Mutational analysis of a nanobody against an Alicyclobacillus ligase

The target is UDP-N-acetylmuramoylalanine--D-glutamate ligase from Alicyclobacillus, possibly a single domain of it. The site comprises a helical face, a neighboring strand and nearby loops. All structures, and all reported gains, losses and neutral effects, are computed estimates rather than measurements.

Target sequence: MYGGFILLEVCDANPAATSELYGLENEYPGLSVMENSCMSECELCAARPYVFLNGELLAASPVEDLMLLIRSRLNQLFADDTETSM

Starting nanobody: QVQLQESGGGLVQAGGSLRLSCAASGGTSSINDMGWFRQAPGKEREFVAASSVINGRAYYADSVRGRFTISRDNAKNTVYLEMNSLKPEDTAVYYCAAFVLERDSSGYLYLTLFWGQGTQVTVSS

Numbering is sequential along each chain, without an antibody scheme. Mutations always refer to the binder, and each candidate is compared with the parent sequence, the best design so far. Initially, binder framework residues F37, R45 and W115 lie against target L68, while CDR3 pairs with the target strand at L57 and A59.

The first candidate is D33Y/E102D. In CDR1, D33 forms a salt bridge with target R73, whereas E102 in CDR3 has no steady partner. This variant will presumably bind far more weakly than the parent sequence. No reliable pose emerges, and losing the charge opposite R73 is a plausible cause.

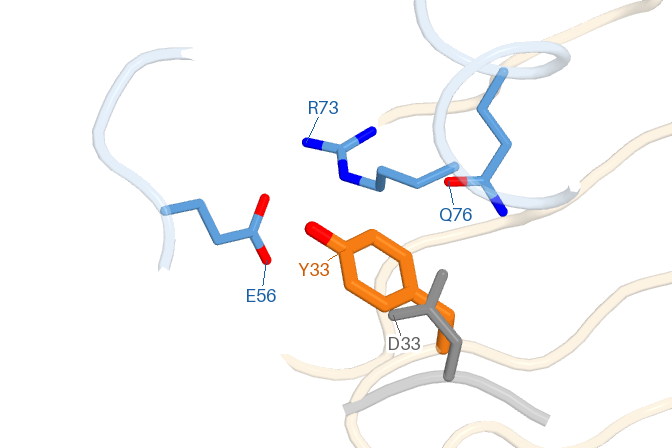
D33Y near target E56, R73 and Q76, with the old side chain gray, the new one orange and target residues blue. The close-ups each come from a single predicted structure, whose polar contacts are dashed; the text counts only contacts that most of the models share.

Consider D33Y/Y108N, which replaces the same salt-bridging aspartate and a CDR3 tyrosine with no lasting target contact. Predicted binding worsens sharply, again without a dependable pose. Suspicion falls on the shared D33Y, although it is never tested alone.

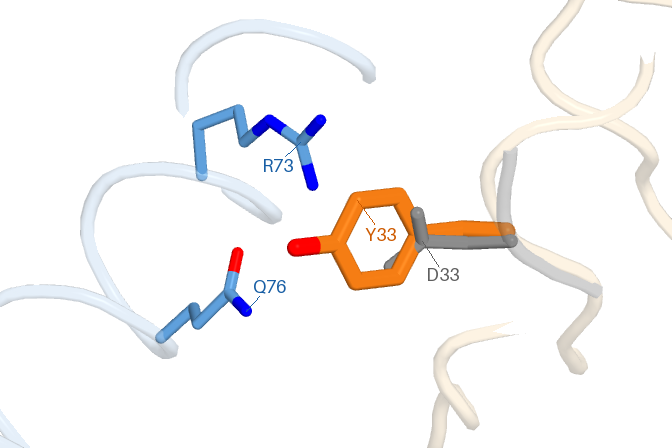
D33Y, overlaid on the earlier pose, near target R73 and Q76.

N32D/L109P/L113M alters an unengaged CDR1 residue and two CDR3 leucines: L109 grazes target L57, and L113 rests on target L68 and L69. The combination is predicted to be highly detrimental, and the binder cannot be placed confidently. Flexible methionine may fit the leucine patch less well, but the other mutations could contribute.

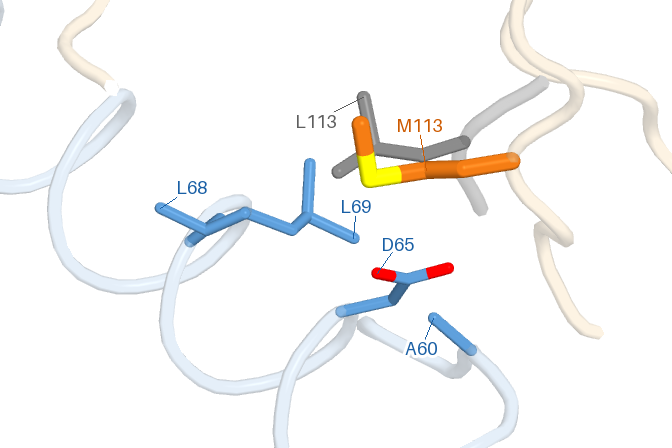
L113M beside target A60, D65, L68 and L69.

In I54S/F99R/L109P, I54 of CDR2 has no steady contact, F99 of CDR3 lies against target L69 and S72, and L109 skims target L57. When this candidate is modeled, the complex is strongly destabilized and its pose uncertain. Arginine would bring positive charge to a partly hydrophobic surface near target R73, a likely mismatch.

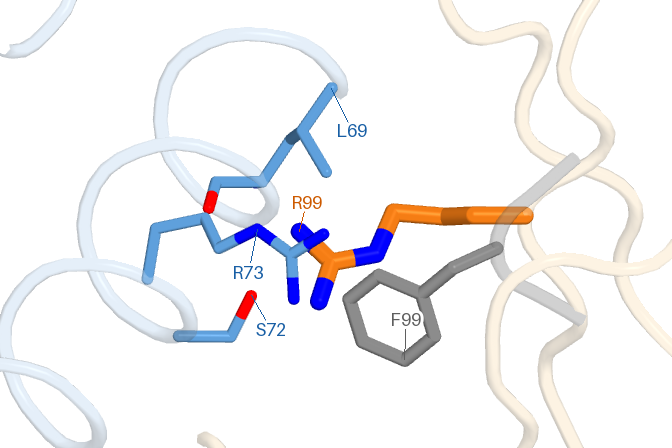
F99R, overlaid on the earlier pose, near target L69, S72 and R73.

R57Y/Y59F changes CDR2, where R57 touches target D80 and Y59 touches target Q76. The computed verdict on binding is unfavorable. F59 still meets Q76, but Y57 finds no stable partner, so the lost loop contact may account for the decline.

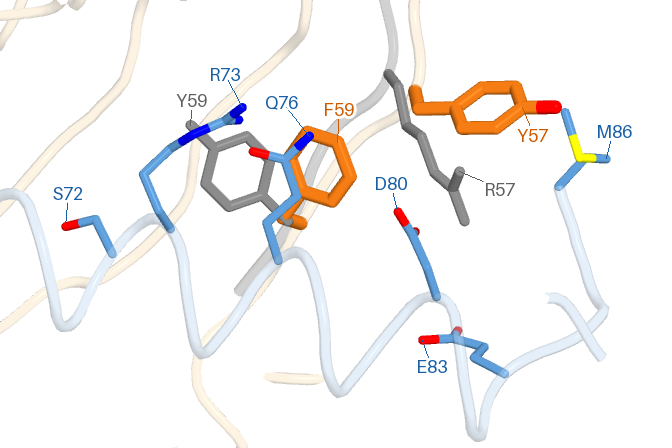
R57Y and Y59F near target S72, R73, Q76, D80 and E83.

F99Y/L111K modifies the phenylalanine on target L69 and S72 together with L111, a CDR3 residue that contacts target L58 and L69 and forms backbone hydrogen bonds with target L57 and A59. This variant will presumably bind much more weakly than the parent sequence. No credible pose remains, perhaps because burying lysine among leucines is costly.

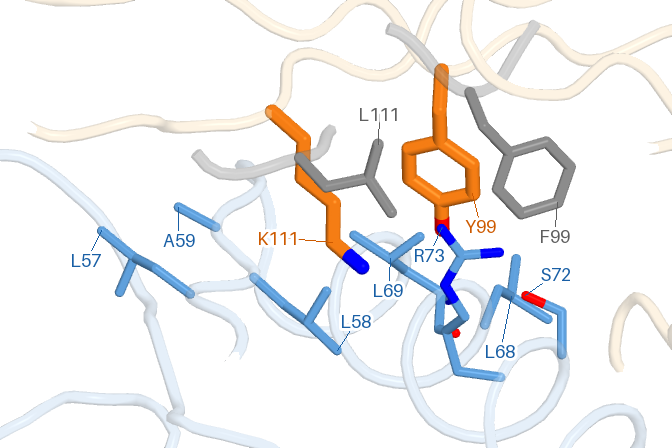
L111K and F99Y, overlaid on the earlier pose, near target L58, A59, L69 and R73.

Consider R57H/Y59P/F99I, whose original residues touch target D80, Q76, and L69 with S72, respectively. Predicted binding improves, and this becomes the parent sequence. H57 now meets target A79, P59 lies across N75, Q76 and A79, and I99 contacts L69 and R73. Binder N55 gains a hydrogen bond to target Q76, while binder L111 leaves target L69. Smaller side chains may let the helix sit closer, although no single mutation can be credited.

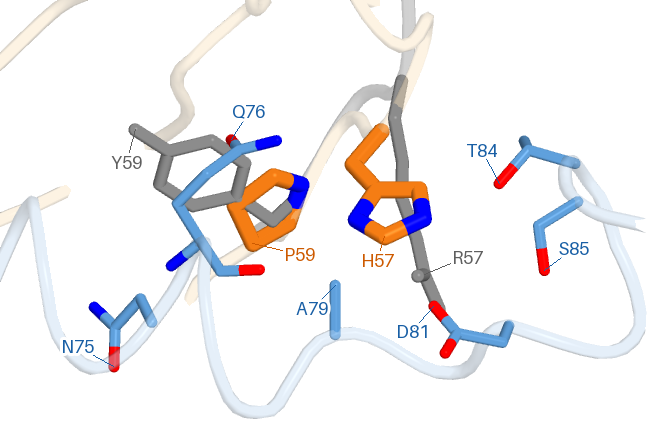
R57H and Y59P, with the old binder overlaid on the new pose, near target N75, Q76 and A79.

G56S/H57R/L113F affects a CDR2 glycine that brushes target T84, the histidine on target A79, and the leucine on target L68 and L69. It is predicted to be severely detrimental to binding. With no trustworthy pose, crowding by serine or phenylalanine is only a conjecture.

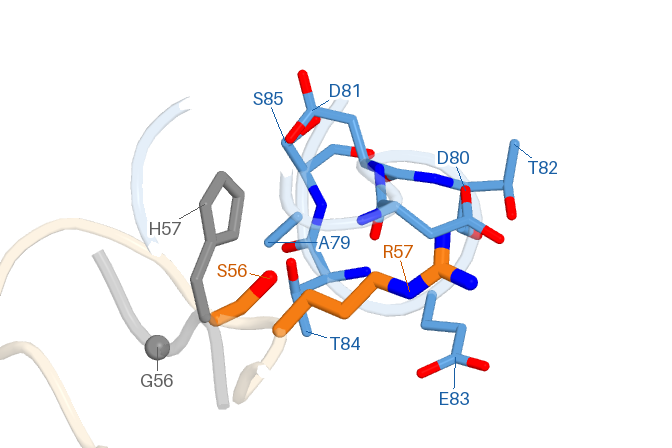
H57R and G56S, overlaid on the earlier pose, near target A79, D81, E83 and T84.

S52M/L113I replaces a CDR2 serine lying against target Q76 and, again, the leucine on target L68 and L69. The modeled complex is greatly destabilized and has no well-defined pose. Methionine may be too large, or isoleucine may branch too near the backbone to fit.

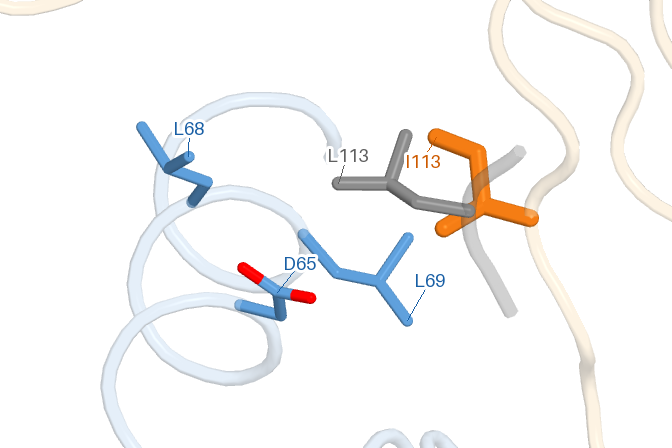
L113I beside target D65, L68 and L69.

For H57N/P59N, the original histidine touches target A79 and the proline spans target N75, Q76 and A79. The computed verdict is strongly unfavorable. N57 hydrogen-bonds to target D80, but N59 only skims the proline's former partners. Binder F47 loses target S72, and binder N55 loses its bond to target Q76. A new polar contact apparently cannot replace close packing here.

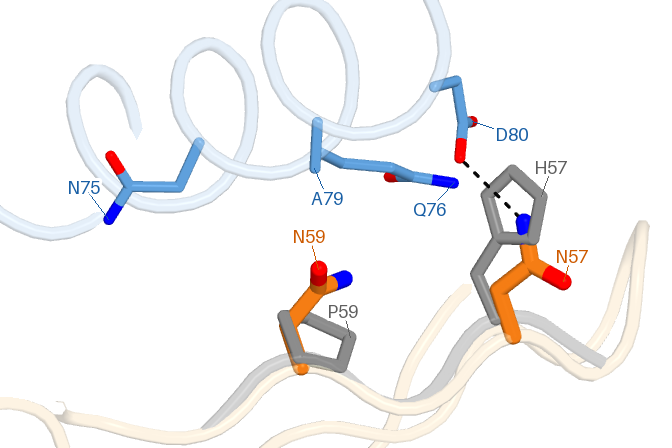
H57N and P59N, with the old binder overlaid on the new pose, near target N75, Q76, A79 and D80.

Y110E/L111H changes the CDR3 segment along the target strand. Y110 covers target L57 and A59, while L111 bonds to their backbone and contacts target E56, L58 and R73. This variant will presumably bind far more weakly than the parent sequence. No reliable pose is found, and the more polar side chains probably cover the nonpolar strand poorly.

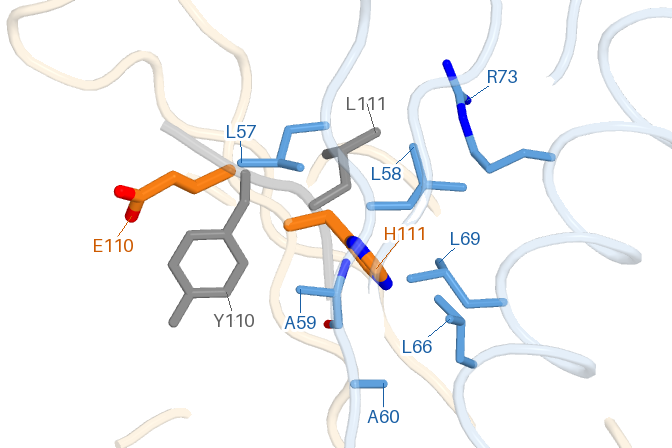
L111H and Y110E, overlaid on the earlier pose, near target L57, L58, A59 and R73.

Consider D33E/L109P, which changes the aspartate paired with target R73 and the leucine grazing target L57. Predicted binding improves, making this the new parent sequence. E33 keeps the salt bridge, hydrogen-bonds to target S72 and contacts Q76, presumably through its longer reach. P109 still only grazes L57, but may reshape CDR3: binder Y108 now meets target L57, and binder T112 bonds to target R48. Binder E44 also nears the like-charged target E20. Proline's tolerance here suggests that its companions explain the earlier L109P losses.

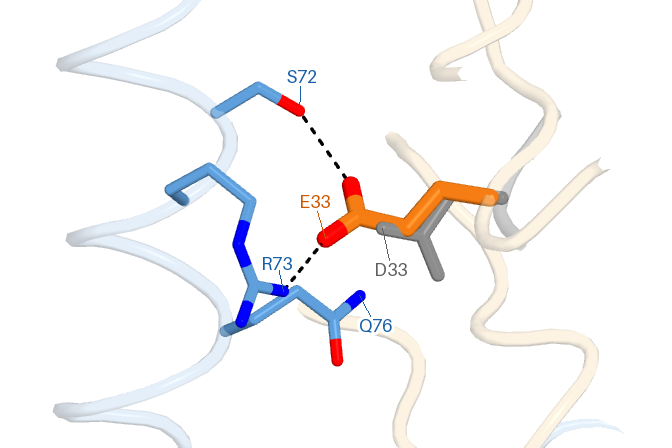
D33E beside target S72, R73 and Q76.

In S51N/S52V/Y108N, S51 of CDR2 hydrogen-bonds to target S85, S52 lightly touches target Q76, and Y108 rests on target L57. The set is predicted to be highly detrimental. V52 contacts Q76 and binder Y110 gains target A59, but neither asparagine holds a partner. Binder G56 loses its backbone pairing with target S85, and binder E33 and F47 lose contacts with the helix, suggesting a broad loosening.

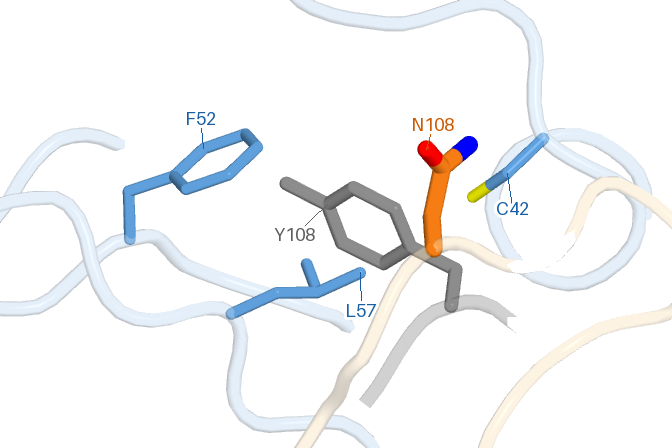
Y108N near target C42, F52 and L57.

P59H/L111Y replaces the proline on target N75, Q76 and A79 and the strand-pairing leucine on target E56, L58 and R73. In the model, the complex is heavily destabilized. Y111 keeps the strand pairing but loses R73, and H59 only brushes N75 and Q76. Binder H57 gains a bond to target E83, yet binder E33 loses its salt bridge. The larger rings may displace the helix.

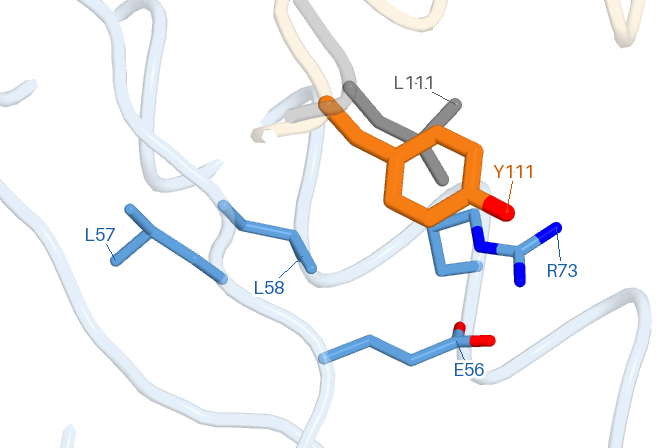
L111Y beside target E56, L57, L58 and R73.

S52D/G56A/L113G alters the serine near target Q76, the glycine whose backbone bonds to target S85, and the leucine on target L68 and L69. The computed verdict is very unfavorable, with no dependable pose. Glycine would leave the leucine patch uncovered, and alanine might disturb the CDR2 backbone.

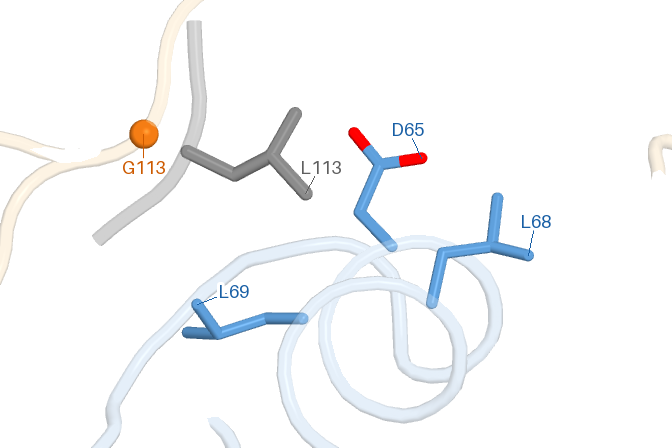
L113G, overlaid on the earlier pose, beside target D65, L68 and L69.

E33D/H57R restores two starting residues. E33 engages target S72, R73 and Q76, while H57 touches target A79 and makes a backbone-mediated bond to Q76. This variant will presumably bind on par with the parent sequence, which is retained. D33 keeps only the R73 salt bridge, while R57 bonds to the Q76 backbone and forms a salt bridge with target D81. The changes may offset each other, or both may matter little.

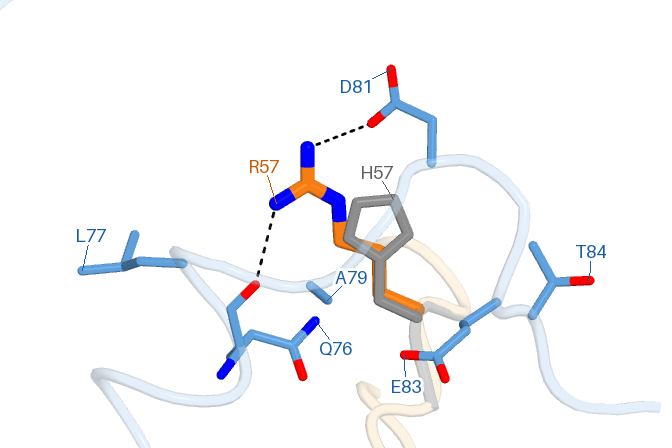
H57R near target Q76, A79, D81 and E83.

Consider S51R/G56I/I99W, which replaces the serine and glycine bonded to target S85 and the isoleucine on target L69 and R73. Predicted binding worsens drastically, and no convincing pose is obtained. Every mutation adds bulk, so crowding is a reasonable inference.

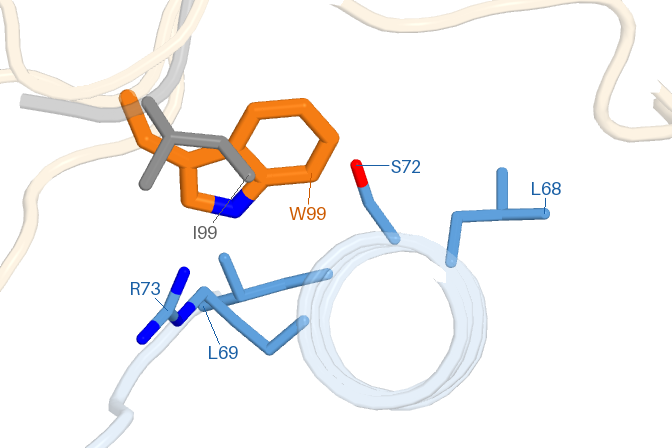
I99W, overlaid on the earlier pose, near target L68, L69, S72 and R73.

In A58P/P59Y/L113M, A58 of CDR2 pairs with the backbone of target E83 and touches T84 and S85, P59 spans target N75, Q76 and A79, and L113 covers target L68 and L69. The combination is predicted to be strongly detrimental. Y59 and M113 keep their partners, but P58 disengages and binder S51 loses target S85, despite new contacts from binder H57 to target E83. Proline lacks an amide hydrogen, which may break the backbone pairing.

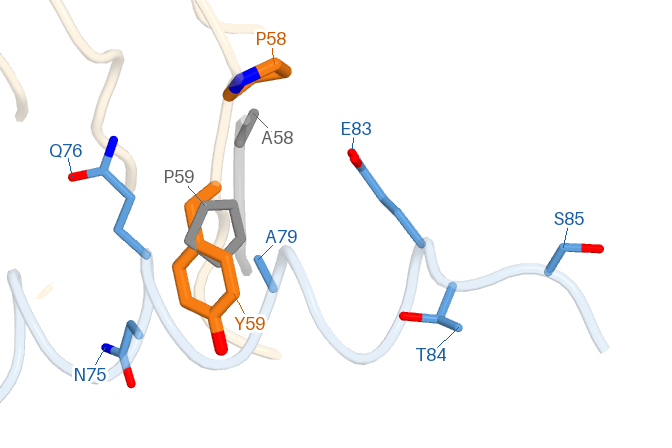
P59Y and A58P near target N75, Q76, A79, E83, T84 and S85.

S51N/T112V replaces the serine bonded to target S85 and a CDR3 threonine bonded to target R48 and the A59 backbone. When it is modeled, the complex is destabilized. N51 merely skims target Q76, and V112 makes only glancing contacts with R48, A59 and L69. Binder Y108 gains target F52, but binder A58 loses target E83 and T84. Both hydroxyl groups probably help anchor the binder.

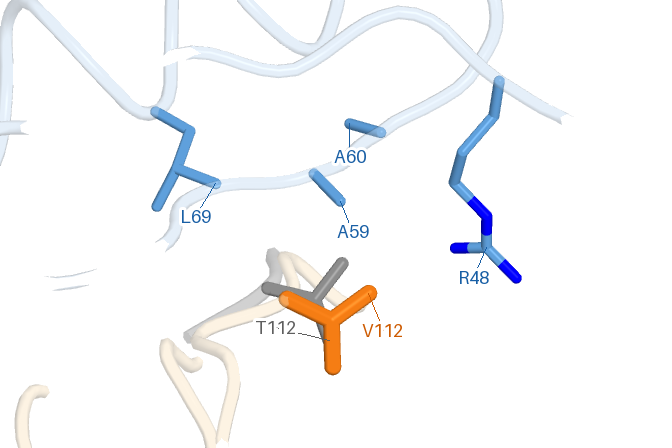
T112V beside target R48, A59, A60 and L69.

The best design overall carries D33E/R57H/Y59P/F99I/L109P. It has a confidently modeled interface and is predicted to bind far better than the starting nanobody.

Final sequence: QVQLQESGGGLVQAGGSLRLSCAASGGTSSINEMGWFRQAPGKEREFVAASSVINGHAPYADSVRGRFTISRDNAKNTVYLEMNSLKPEDTAVYYCAAIVLERDSSGYPYLTLFWGQGTQVTVSS

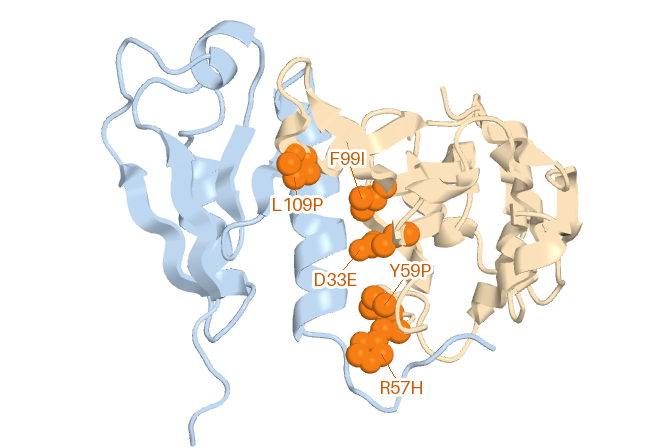
The final complex, with the target pale blue, the binder pale orange and side chains that differ from the start as orange spheres.

Although no mutation was tested alone, the predictions favor hydrophobic cover over target L68 and L69, supplied by the binder framework, L113 and a compact I99. They favor an acid at binder position 33 opposite target R73, with either glutamate or aspartate serving. Along the target strand, they favor binder L111 paired with the backbone, aromatic residues at 108 and 110, and a hydroxyl at 112 for target R48 and A59. In CDR2, they favor proline at 59 against the helix, histidine or arginine at 57, and small S51, G56 and A58 to hold the target loop from E83 to S85. They disfavor removing the acid at 33, adding charge at 99 or 111, enlarging the small CDR2 residues, placing proline at 58 and replacing L113.